Minibinder variants against a DUF1802 family protein

The target is a bacterial protein of the DUF1802 family, possibly a single domain of it, and the binder is a 72-residue minibinder. All structures and outcomes here are computed, not measured.

Target: MTQGFKELSSVCQAIASGRQSVLLRKAGLRESTAESVFQAKSFYLLPTLYHEKGSKSVTPDFSISLRVEIIRAGDLLDWSHIEKILPLTAYHPPTIREHFDSRNEHLLHFAHIRAFALSPIWQLPHTPALSGCRSWFDLPSPPAQITETAVPETSTIRQIAQLLP

Starting binder: YYEYIRMYYYAAKDLPKDSTAYKLIKRLYEAAKKGDDKEVKAIMKEIEAKKDEPEFQPAVFNSLINYIDYLQ

Structure prediction before any mutation:
């Protein structure tokens, strides 16, 4: 029931500060639509490091600070549109270009989201069930004491909404 | 790296033209266009040094600063 979605810590920080309201992904070989990529409408963000620093075996516990809700999902089929969105995100543009071009399928999937800050932050111990090169993870129920506060809407969030198809 | 610097410059076109932040990203774009790698590096360091200043809080600079960090 409770779903987690792994996302770069830099993207999580941008969302928490109201600087980003979009997630970008590329469907894997078994996923063909934005709906199959963004399988849940409400989920917690599991922040990950770049793993270039985390070549060590020990991984830290997750500090879950955000729950997000998908307002809508869809596709970006034109790199010129993506170029207008990327400067409003913490994604690395060359990596996003690589994903857009992958398998000669020139598209990305997006989710326009609203975010809720958790207080206190949910400290979730790392377990083998939370390891792996995938986006989605089943989570235990969040601690009962967590409260949520909507991340404020900003002019940047409005800009992102206007640029999304 | 020129195409991505261009992307950030175009994203910043609505900033006040007399602001320090706009002038820096414009100089960055012009240096990259000329292939002046020394000036590009110097301007990138200057932008990073100013990351906490109020003019550099808009999303385009957060994104640009993340890009600069990746290049290092």

The site centers on the target's stretch from Glu83 to Pro94, rich in proline and leucine, together with its Arg19. At the start, binder helix 1 lays Tyr4, Met7, Tyr8 and Ala11 against this stretch, while helix 4 contributes Ala59, Asn62, Ser63, Tyr67 and Tyr70. The starting binder is the first running best.

1. With Y4R + M7R + N66F + Y70F, the binder likely ranks far below the running best. Binder Tyr4 and Met7 cover the target's Pro93 and neighboring residues, Asn66 grazes target Ala90, and Tyr70 rests on target His92. The variant has no reliable pose. Two charges on a largely nonpolar patch are a plausible cause, but the four mutations cannot be separated.

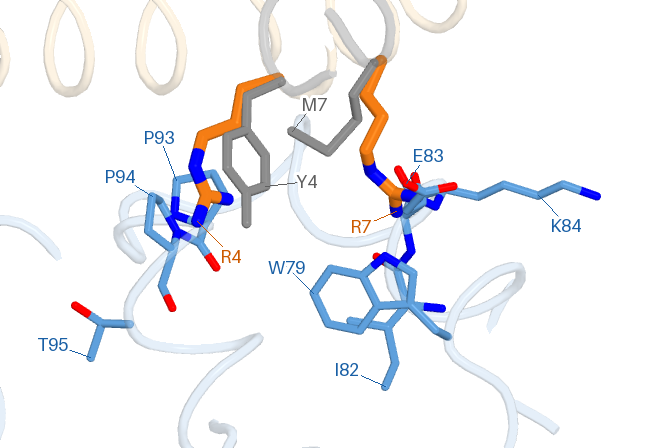
M7R and Y4R overlaid on the earlier pose near target Glu83, Pro93 and Pro94, with old side chains gray, new ones orange and target residues blue. These views use one predicted model apiece and draw its polar contacts as dashes; some don't hold up in repeat predictions, and the text doesn't count them.

2. Computed against the running best, A59E + Y67D is strongly negative for binding. In helix 4, Ala59 sits against target Leu88 and Tyr67 against target Pro94; afterward, no placement is trustworthy. Carboxylates are costly to shield from water, so either may suit its nonpolar neighbor poorly.

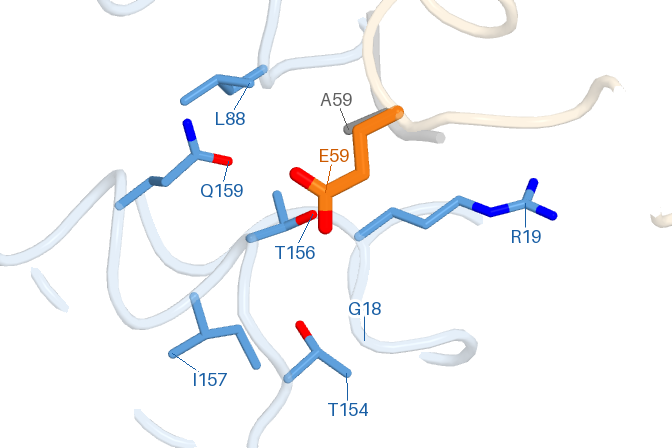
A59E overlaid on the earlier pose near target Arg19, Leu88 and Thr156.

3. After M7W + Y67H, the binder is expected to show a large loss in affinity. Its flexible Met7 fits among target Glu83, Leu86, Pro87 and Pro93, where a rigid indole may be too bulky. Histidine also offers target Pro94 a smaller, more polar ring than tyrosine. The variant's docking is too uncertain to tell which matters.

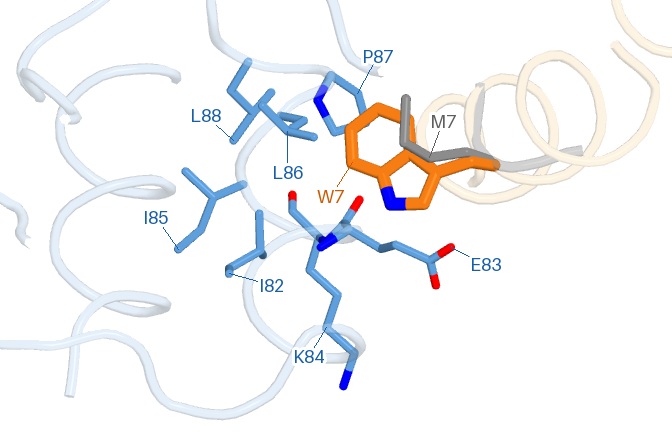
M7W overlaid on the earlier pose near target Glu83, Leu86 and Pro87.

4. With A11F + Y67A in place, the binder is predicted to underperform the running best badly. Binder Ala11 lies against target Pro87, perhaps leaving no room for a phenyl ring, while alanine at 67 removes the ring that covers target Pro94. No dependable complex emerges.

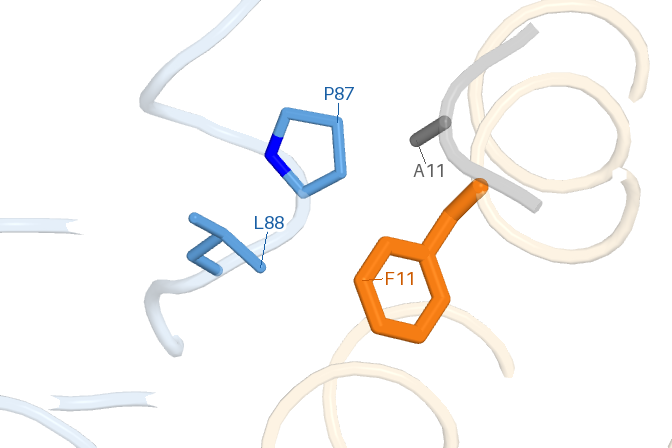
A11F beside target Pro87 and Leu88.

5. With M7G + Q57E, the binder likely ranks well below the running best, and its pose is unresolved. Gln57, in a binder loop, has no steady target contact at this stage. The likelier cause is glycine, which gives up Met7's packing around target Leu86 and Pro87 and tends to destabilize helices.

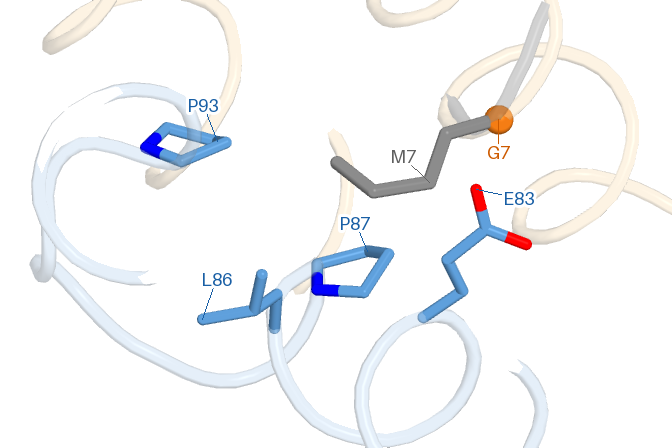
M7G overlaid on the earlier pose near target Glu83, Leu86, Pro87 and Pro93.

6. For Y4R + Q57V + A59S + V60E, the computed outcome is sharply negative for binding. The binder gives up Tyr4's ring on target Pro93 and Pro94, and gains polar groups where Ala59 meets target Leu88 and Val60 brushes target Pro87. With no credible pose, the individual effects remain unknown.

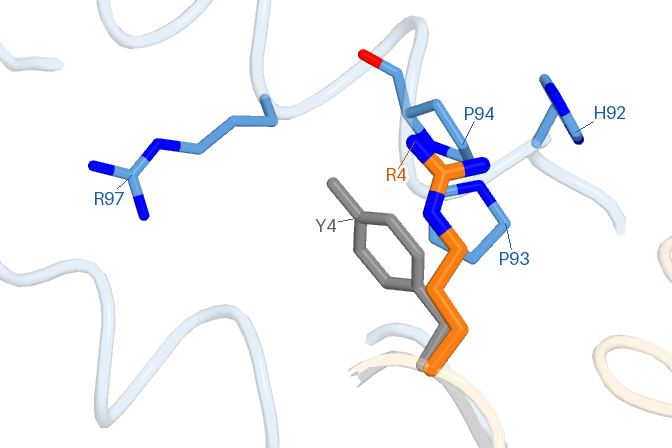
Y4R overlaid on the earlier pose near target Pro93, Pro94 and Arg97.

7. After E48K + V60I, the binder is predicted to gain affinity over the running best. Position 48, in binder helix 3, makes no steady target contact with either charge. Ile60 lightly touches target Leu88 as well as Pro87, which valine already reaches. So small a contact change does little to explain the gain. This variant becomes the running best.

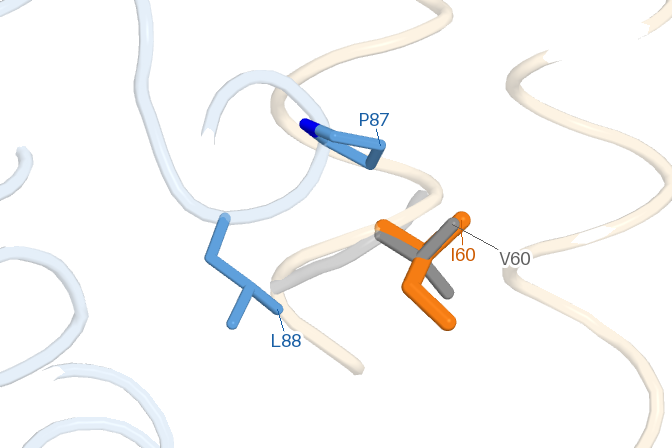
V60I beside target Pro87 and Leu88.

8. With Y1M + I60V + F61I + N62R in place, the binder outperforms the running best in predicted binding. Binder positions 1 and 61 stay off the interface, and the restored Val60 grazes only target Pro87. Where Asn62 now only skims target Ala14, Arg19 and Ala90, Arg62 packs on Arg19. Despite their like charges, arginines can stack, which may help here.

Elsewhere, binder Ala59 shifts from target Leu88 to Arg19, and Tyr67 picks up target His92. Binder Ser63 loses its hydrogen bond to the target Leu86 backbone, and Tyr70 loses a contact with target Pro94. All four mutations carry forward, with none singled out.

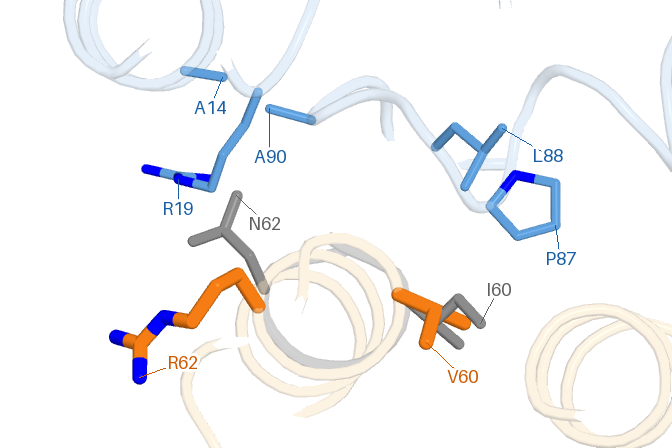
N62R and I60V among target Ala14, Arg19, Pro87 and Leu88.

9. With Q57E + A59S, the binder likely ranks alongside the running best. Glu57 loses the faint contact that binder Gln57 has with target Arg19, and forms no salt bridge. Ser59 keeps alanine's packing on target Arg19 and Thr156 and adds a hydrogen bond to Thr156. A small polar residue seems tolerated here, but the running best stays.

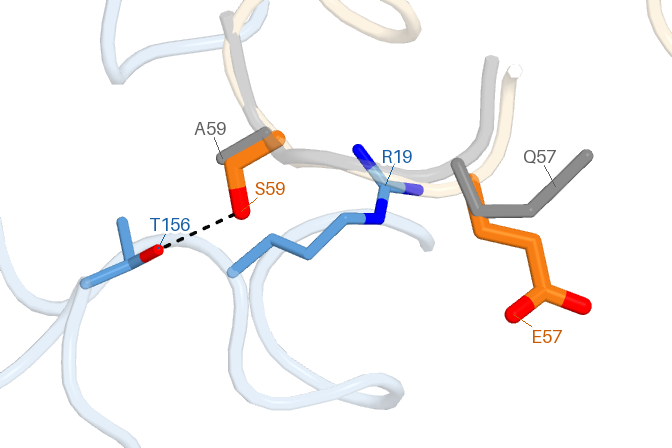
A59S and Q57E beside target Arg19 and Thr156.

10. Computed against the running best, V60F + S63A is heavily unfavorable for binding and leaves the pose uncertain. Binder Ser63 hydrogen-bonds to the backbone of target Pro87 and Thr89, which alanine's side chain cannot do. Phenylalanine may also crowd the spot where Val60 just reaches target Pro87.

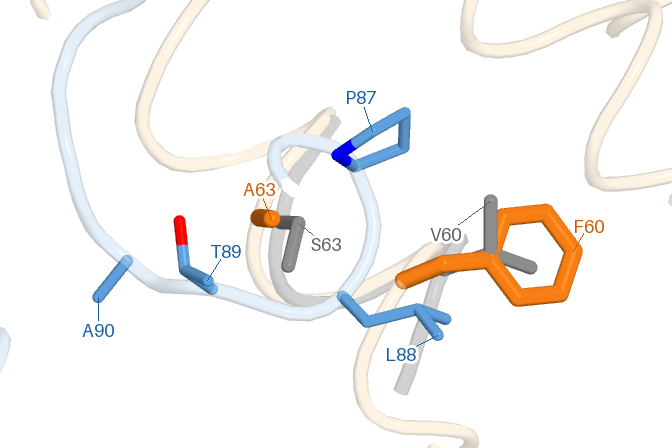
S63A and V60F overlaid on the earlier pose near target Pro87, Leu88 and Thr89.

11. After A11H + Y67Q, the binder is expected to lose much of its affinity. Histidine adds bulk where binder Ala11 meets target Pro87, and glutamine replaces the ring lying on target His92 and Pro94. No convincing pose results. As in variant 4, both positions change together, so either could be responsible.

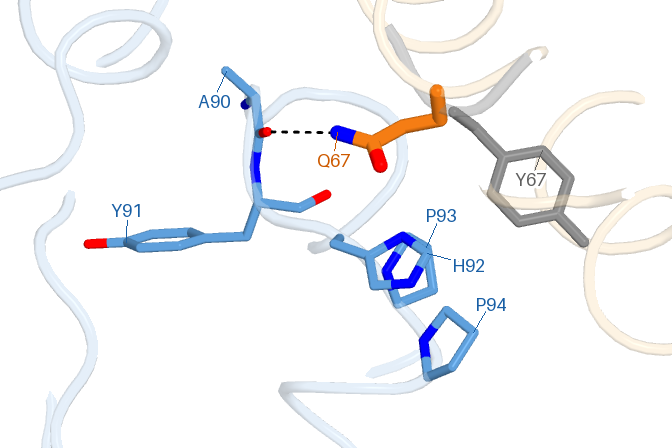
Y67Q beside target His92, Pro93 and Pro94.

12. With Y2E + R62Y in place, the binder is predicted to outperform the running best. Binder position 2 has no steady target contact before or after. Tyr62 keeps the packing on target Arg19 and adds target Ala14, plausibly because an aromatic face suits a guanidinium group without charge repulsion.

Binder Gln57 now hydrogen-bonds to target Arg19 through both backbone and side chain. Less favorably, binder Glu3 approaches the like-charged target Glu83, and Tyr67 leaves target His92. Both mutations are kept in the new running best.

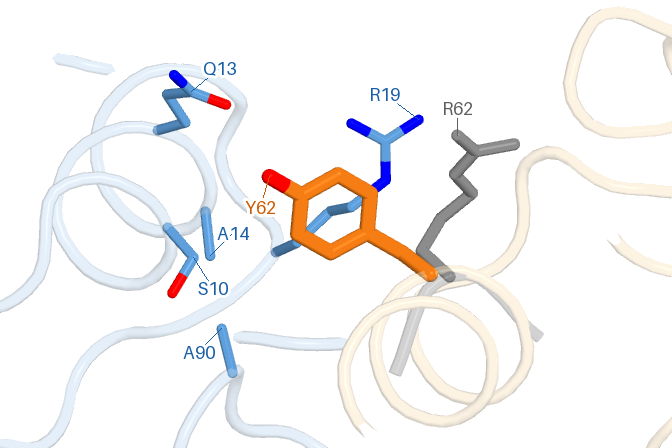
R62Y among target Ser10, Gln13, Ala14 and Arg19.

13. With Y4F + Y67F, the binder likely ranks below the running best. Both rings still pack on target Pro93 and Pro94, and Phe67 adds target His92. However, binder Ser63 loses the bond to the target Leu86 backbone that it has regained in the running best, and Tyr70 slips off target Pro94. One or both hydroxyls may help seat the helices, though the contacts do not show how.

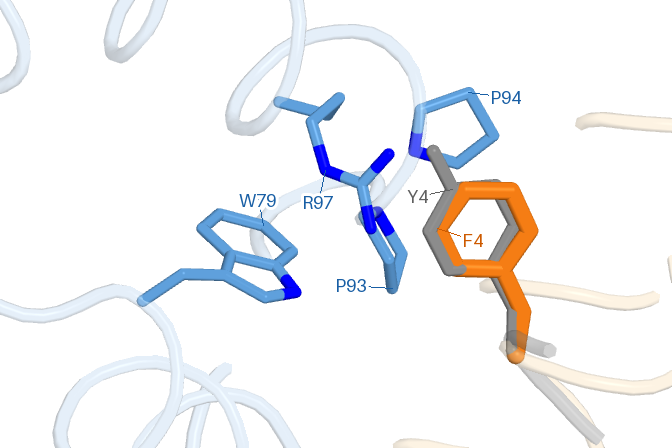
Y4F beside target Trp79, Pro93, Pro94 and Arg97.

14. For Y4R + D14N, the computed outcome is strongly negative for binding, with no reliable pose. Asp14, in a binder loop, has no steady target contact, so suspicion falls on replacing Tyr4's ring at target Pro93 and Pro94. This agrees with variants 1 and 6, although Y4R is never tested alone.

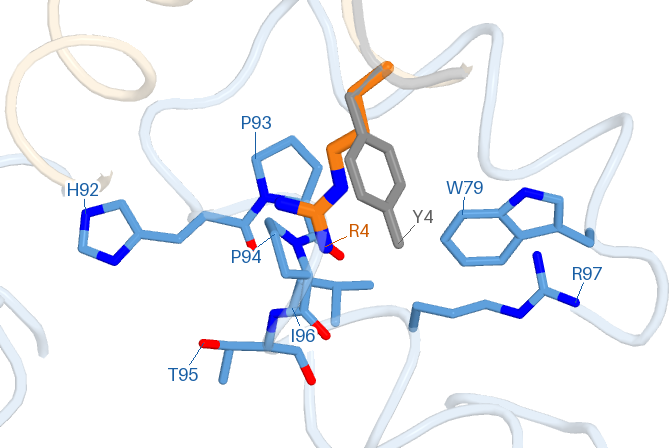
Y4R overlaid on the earlier pose near target Trp79, Pro93, Pro94 and Arg97.

15. After Y67H + Y70F, the binder is predicted to show a large loss in affinity. His67 touches target His92 and Pro93 but no longer Pro94. Phe70 keeps target His92 and trades Pro94 for target Tyr50. Binder Tyr8 also loses target Pro93, and Ser63 its bond to the target Leu86 backbone. Both mutated residues leaving Pro94 may account for much of the drop.

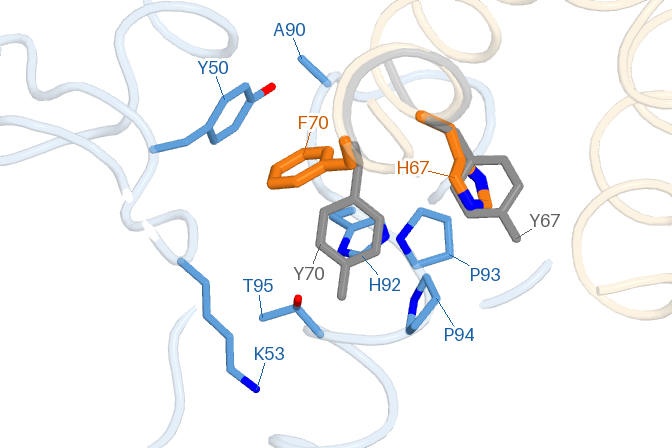
Y70F and Y67H among target Tyr50, His92, Pro93 and Pro94.

16. With Q57D + S63E in place, the modelled binder falls far short of the running best and has no well-defined pose. Binder Gln57 hydrogen-bonds to target Arg19, and Ser63 to the backbone of target Leu86, Pro87 and Thr89. Aspartate is shorter than glutamine, while glutamate probably cannot fit serine's niche and cannot donate a hydrogen bond to backbone carbonyls.

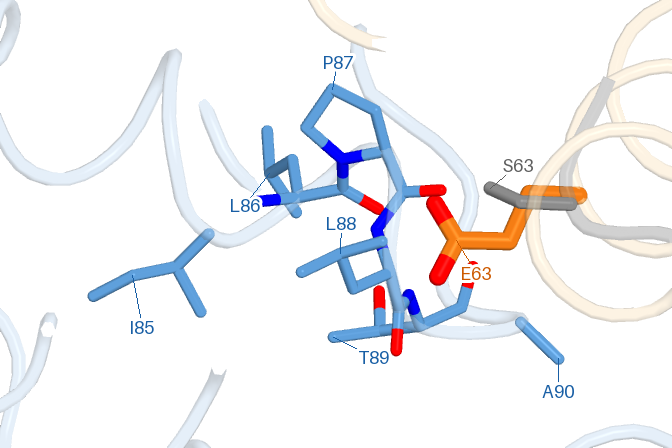
S63E overlaid on the earlier pose near target Leu86, Pro87 and Thr89.

The best design overall is variant 12, which differs from the start by Y1M + Y2E + E48K + F61I + N62Y. It ranks far above the start in predicted binding, and its interface is modelled with confidence.

Final binder: MEEYIRMYYYAAKDLPKDSTAYKLIKRLYEAAKKGDDKEVKAIMKEIKAKKDEPEFQPAVIYSLINYIDYLQ

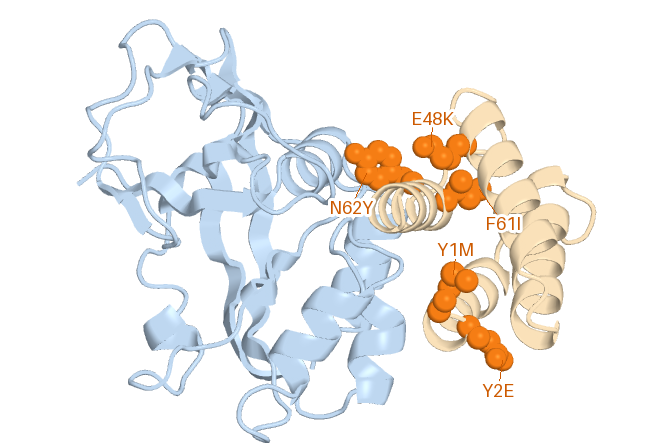
The final complex, with the target pale blue, the binder pale orange and side chains that differ from the start as orange spheres.

The predictions favor a binder that covers the target's Pro87, Pro93 and Pro94 with close-fitting, uncharged side chains. That means tyrosines at binder positions 4, 8, 67 and 70, a flexible nonpolar methionine at 7 and a small alanine at 11. Position 63 calls for serine, small enough to hydrogen-bond to the target backbone from Leu86 to Thr89.

Around target Arg19, the predictions favor Tyr62 for packing, Gln57 for hydrogen bonds and a small residue, alanine or serine, at binder position 59. At the other edge, binder Glu3 forms a salt bridge with target Arg97 and a hydrogen bond to target Trp79, though it sits close to target Glu83.

The changes to avoid, inferred from combined mutations, are new charges against the prolines, large rings at binder positions 7, 11 or 60, glycine at 7, and loss of the Ser63 hydroxyl or the Tyr67 ring. Even swapping Tyr4 and Tyr67 together for phenylalanine lowers predicted binding.